# Fitting a minibinder to a Bacteroidales dehydratase

The target, 3-hydroxymyristoyl/3-hydroxydecanoyl-(acyl carrier protein) dehydratase: MNPYISHFQYPVYSGDSVLELIPQREPMVMVDKFFGIDDRDSFSGLTVTEGNLFCCNGILTEEGVIEHFAQSAAARIGFLFVQNNETVPVGFIGAVSKFSIHAYPRVGNELLTVVSIIQEVENITLAGVKSWVEDELIAEGELKIYLNK

The starting 64-residue binder: MTVKEMYEKAKSMTPEEADKMIEKLKKKKDRDSKTNIFIALIYSYKKGIPFSLRFPLDEILDNL

The target site includes loops bearing hydrophobic M28, L53 and F54, a helix presenting I66 beside acidic E63 and E67, and a strand from G91 to V96. The binder meets it mainly with helix 3, helix 4 and the loop connecting them. All structures and binding changes here are computed predictions, not measurements.

## The connecting loop and helix 3

Does the R54G variant bind at least as well as the starting design?

Result: No, it is predicted to fall short. Neither residue makes a steady target contact from this loop position, yet binder I49 loses target M28 and binder F55 loses target F92. Glycine may make the loop too flexible to hold them in place.

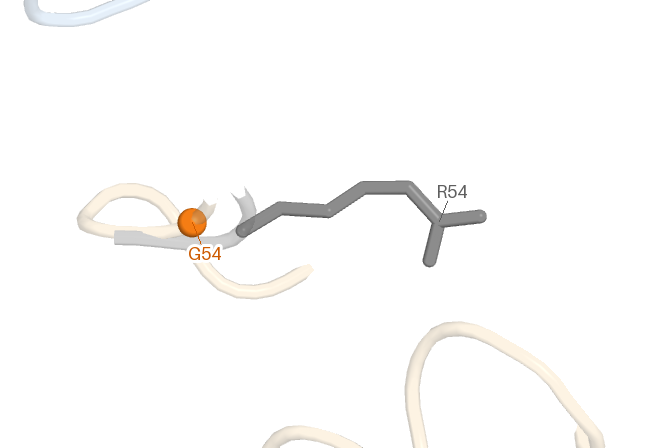
Binder mutation R54G, old side chain gray and new orange, with no target residue (blue in other close-ups) near enough to draw. In every panel, a dashed line is a polar contact in that particular model; the text counts only contacts that most of the models share.

What do R31A, Y43E and F55L together do to affinity?

Result: They sharply lower predicted affinity. Originally, binder R31 hydrogen-bonds to the backbone of target L53 and touches C56, while binder Y43 and F55 rest on target P27 and F92. The variant cannot be placed reliably, and no single mutation can be blamed.

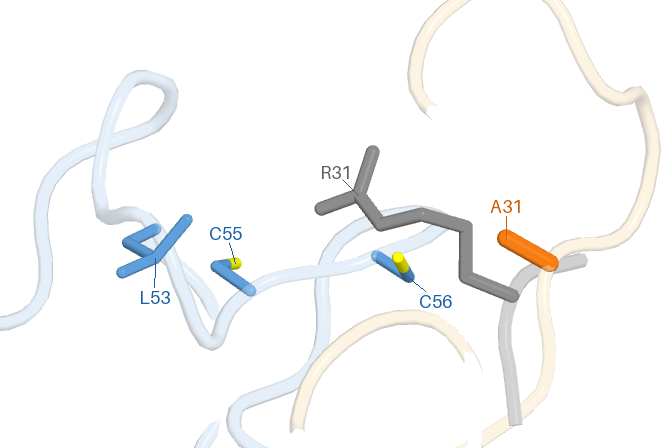
R31A, overlaid on the earlier pose, beside target L53, C55 and C56.

Does P50R tighten or loosen the modelled complex?

Result: It loosens it greatly. The binder's loop proline lies against target P23 and Q24; with arginine, no dependable binding arrangement emerges. A long, charged side chain probably fits this spot poorly.

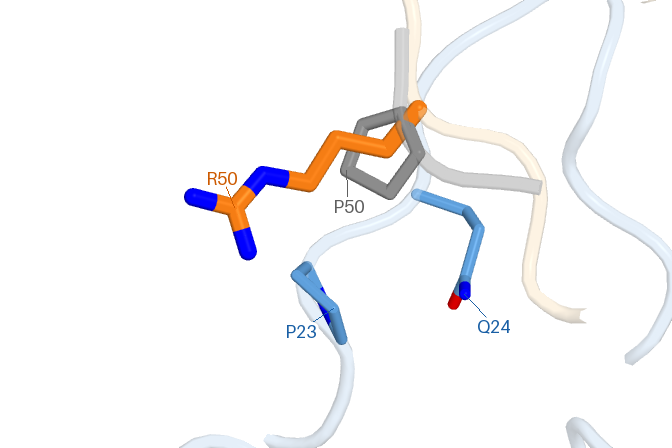
P50R beside target P23 and Q24.

Is there any binding penalty from F51V?

Result: Yes, a large predicted one. Binder F51 reaches from the loop to target M28, F54 and E67, whereas valine reaches only M28. Binder P50 also loses target Q24, though binder Y43 gains M28. Valine seems too short to replace the ring.

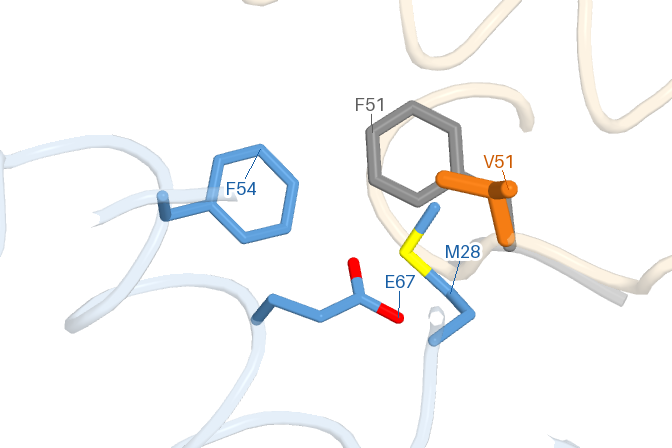
F51V with target M28, F54 and E67.

Does N36Q at least match the current lead, still the starting design?

Result: No, predicted binding is weaker. On binder helix 3, glutamine still touches target E63 but loses asparagine's hydrogen bond to it, while binder Y43 gains target L53. The extra methylene probably misaligns the amide.

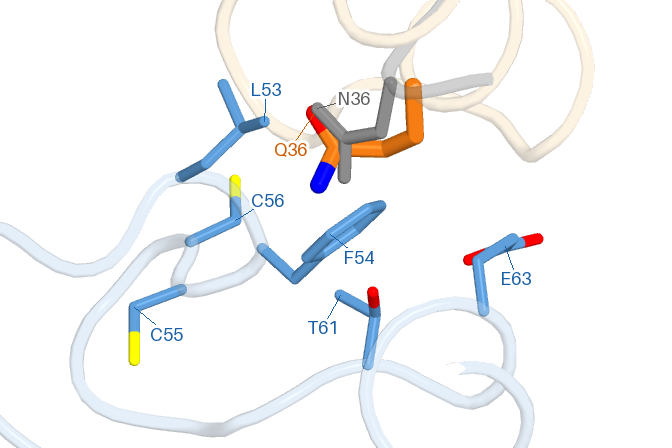
N36Q near target L53, F54 and E63.

## Along the target's strand and helix

How do S52A and P56V, both in the connecting loop, affect affinity?

Result: They raise predicted affinity, and this variant becomes the current lead. Binder A52 gives up serine's side-chain hydrogen bond to target E67 but keeps the backbone one. Binder V56 settles against target I93 and G94, where proline had no lasting contact, and binder I60 gains target I66. Added nonpolar contact may explain the gain, though neither mutation is tested alone.

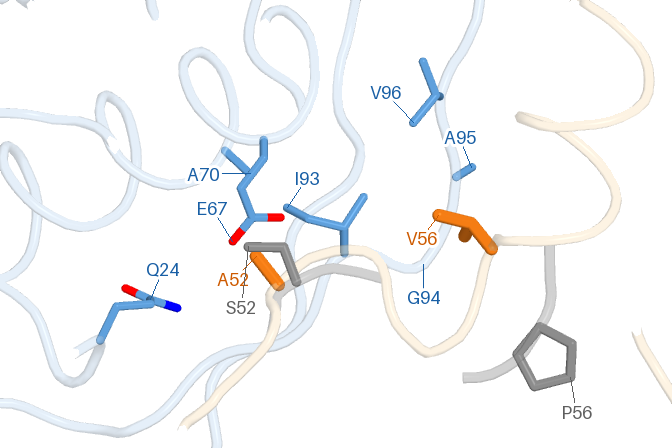
S52A and P56V with target residues including E67, I93 and G94.

Is the modelled complex tighter or looser with P50A, I60F and L64M?

Result: Neither; it is about the same, so the current lead stays. Binder A50 keeps target P23 and Q24, and binder M64 keeps target E62. On helix 4, F60 touches target E63 as well as I66. These positions appear to tolerate nonpolar swaps, at least together.

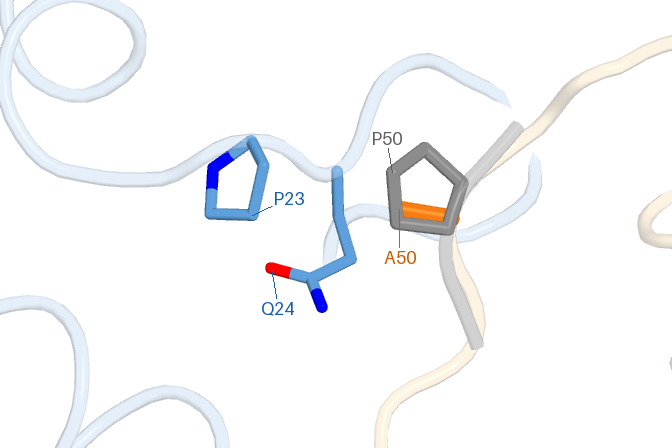
P50A beside target P23 and Q24.

Do P15D, S44H and F55K carry a binding penalty?

Result: None; they bring a predicted bonus, and all three are kept. Binder positions 15 (helix 2) and 44 (helix 3) have no stable target contact before or after. K55 lies against target F92 as phenylalanine did, presumably through its hydrocarbon stem, and binder N36 gains packing against target E63. The contacts do not reveal which mutation helps.

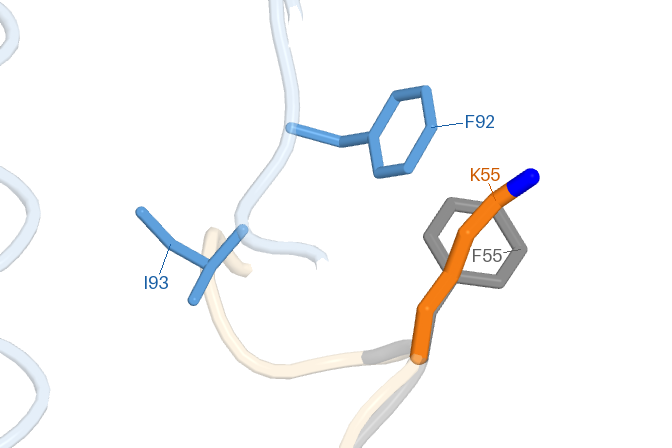
F55K beside target F92 and I93.

## Helix 4 and the target's acidic helix

Does L57A clear the bar set by the current lead?

Result: Yes, it surpasses it in prediction and becomes the current lead. Neither side chain steadily touches the target from this helix 4 position. Elsewhere, binder R54 gains a hydrogen bond to the backbone of target G91 and binder Y43 gains target M28, while binder R31 loses its bond to the backbone of target C55. The benefit looks indirect, perhaps from letting the adjacent loop resettle.

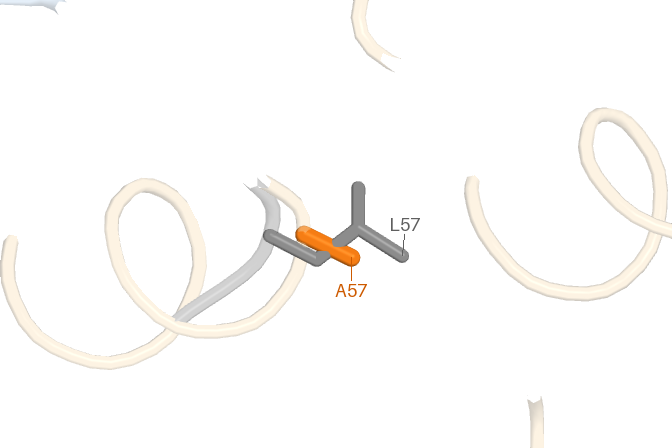
L57A, with no target residue near enough to draw.

What does E59D do to affinity?

Result: It leaves predicted affinity roughly unchanged and is not kept. On helix 4, the shorter aspartate retains the hydrogen bond to the backbone of target V96 but stops packing against A95 and V96. New contacts, binder L53 with target A70 and binder I60 with target E63, may compensate.

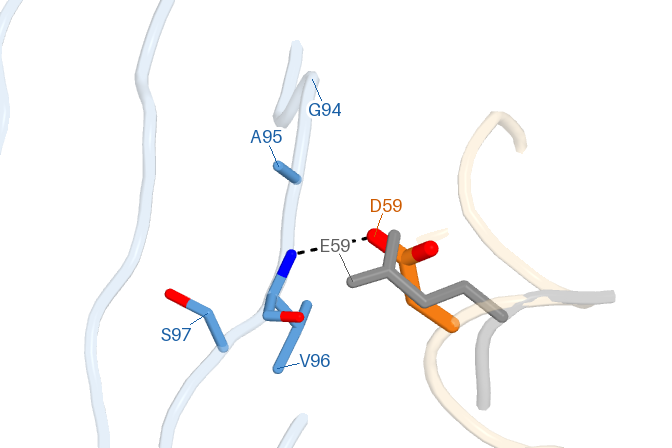
E59D beside target G94 through S97.

Do S33D and I60N tighten or loosen the computed complex?

Result: They loosen it severely, leaving the binder's placement uncertain. In the current lead, binder S33 hydrogen-bonds to target E63 and binder I60 meets target I66. Aspartate could repel the glutamate, and asparagine could spoil the hydrophobic pairing; either or both may be responsible.

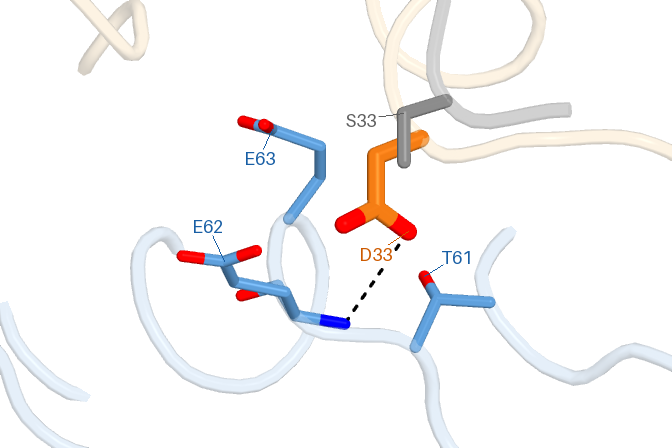
S33D near target T61, E62 and E63.

Is there a binding cost to L53E in the binder's loop?

Result: Yes, a heavy predicted cost. Leucine nestles against target I66, E67 and I93. Glutamate still hydrogen-bonds with E67 and touches E63 and I66, but loses I93 and brings negative charge close to E67, a likely repulsion. Binder D30, R31 and Y43 also lose contacts.

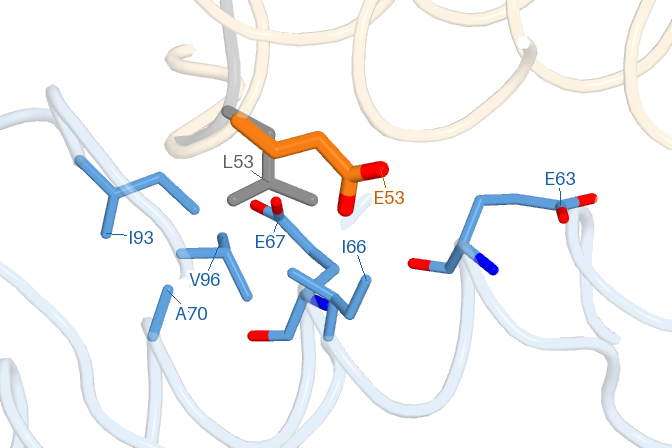
Binder L53E among target E63, I66, E67 and I93.

## The target's loops and strand

Can a variant with K26A and A40E equal the current lead?

Result: No, it is predicted to fall far short, with no trustworthy placement. Binder K26, on helix 2, only grazes target L53, whereas A40, on helix 3, sits against target M28 and F54. Burying a charge on that hydrophobic patch is the likelier cause, though it is not isolated.

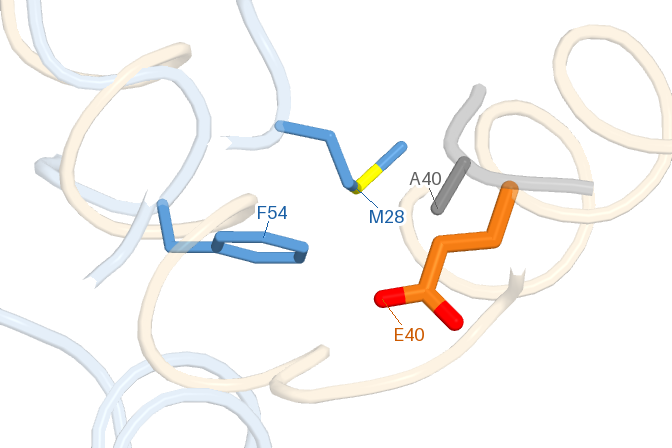
A40E, overlaid on the earlier pose, with target M28 and F54.

What happens to affinity with V56P and E59Y?

Result: Predicted affinity falls. Binder P56 keeps target I93 but trades G94 for V96. Binder Y59 touches target V96 but loses the hydrogen bond to it and the contact with A95. Binder L53 and R54 also lose target I93 and G91, respectively, suggesting that the pair disturbs the fit along the strand.

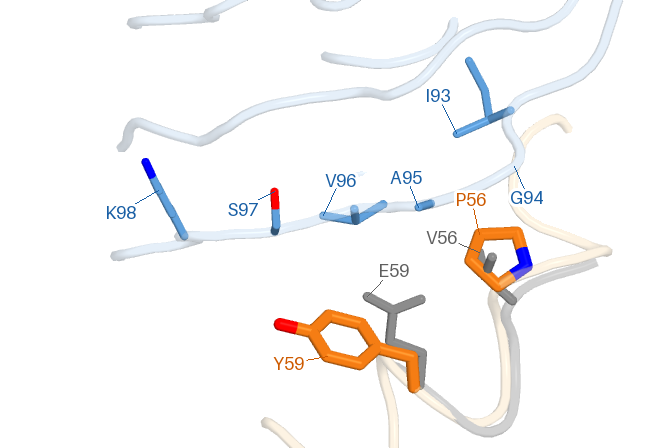
V56P and E59Y along target I93 through K98.

In the model, do K26V and A52Y tighten or loosen the complex?

Result: They loosen it. Binder position 26 still just brushes target L53. Binder Y52 keeps alanine's backbone hydrogen bonds to target E67 and I93 and adds contacts including P23, Q24 and A70. However, binder Y43 loses target M28 and L53, and binder R54 loses target G91. Accommodating the ring may shift the binder, though K26V could contribute.

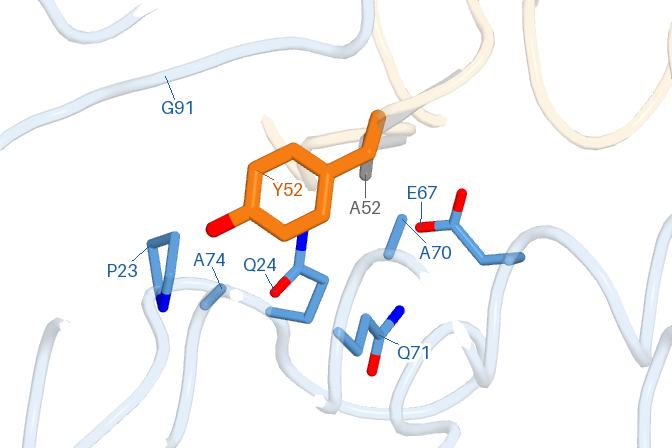
A52Y among target residues including P23, Q24, E67 and A70.

Does A52V alone carry a binding penalty?

Result: Yes, a large one is predicted. Valine keeps the same backbone bonds and presses against target Q24, E67, A70, F92 and I93, but binder A40 and F51 both lose target F54. Size alone cannot explain this, since the tyrosine variant suffers less. Branching next to the backbone may be especially awkward here.

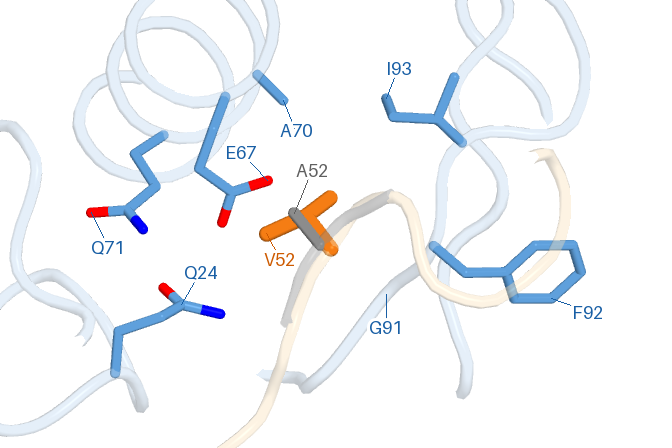
A52V among target Q24, E67, A70, F92 and I93.

## The whole interface

The best design carries P15D, S44H, S52A, F55K, P56V and L57A, and is predicted to bind far better than the start.

Its sequence: MTVKEMYEKAKSMTDEEADKMIEKLKKKKDRDSKTNIFIALIYHYKKGIPFALRKVADEILDNL

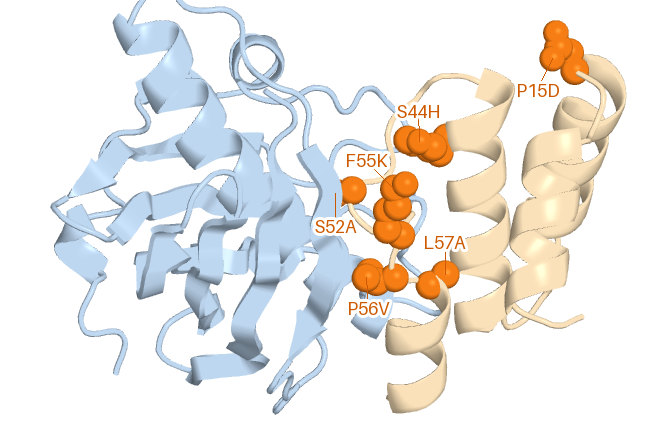
The final complex, target pale blue and binder pale orange, with side chains that differ from the start as orange spheres.

The predictions favor a nonpolar centre: small A40 and aromatic F51 of the binder against target M28 and F54, with binder L53 and a hydrophobic residue at 60 against target I66. Beside it, short, neutral S33 and N36 hydrogen-bond to target E63.

In the connecting loop, they favor a compact residue at 50 and alanine at 52, whose backbone bonds to target E67 and I93. Along the target strand, the best design uses binder R54 to bond with G91, V56 to cover I93 and G94, and E59 to bond with V96, where aspartate also serves. Alanine is preferred to leucine at binder position 57, even without steady contact.

The predictions argue against acidic side chains facing target E63, E67 or the M28 and F54 patch. They also disfavor arginine at binder position 50, valine at 51, glycine at 54, and branched or bulky residues at 52, where added contacts come with losses elsewhere.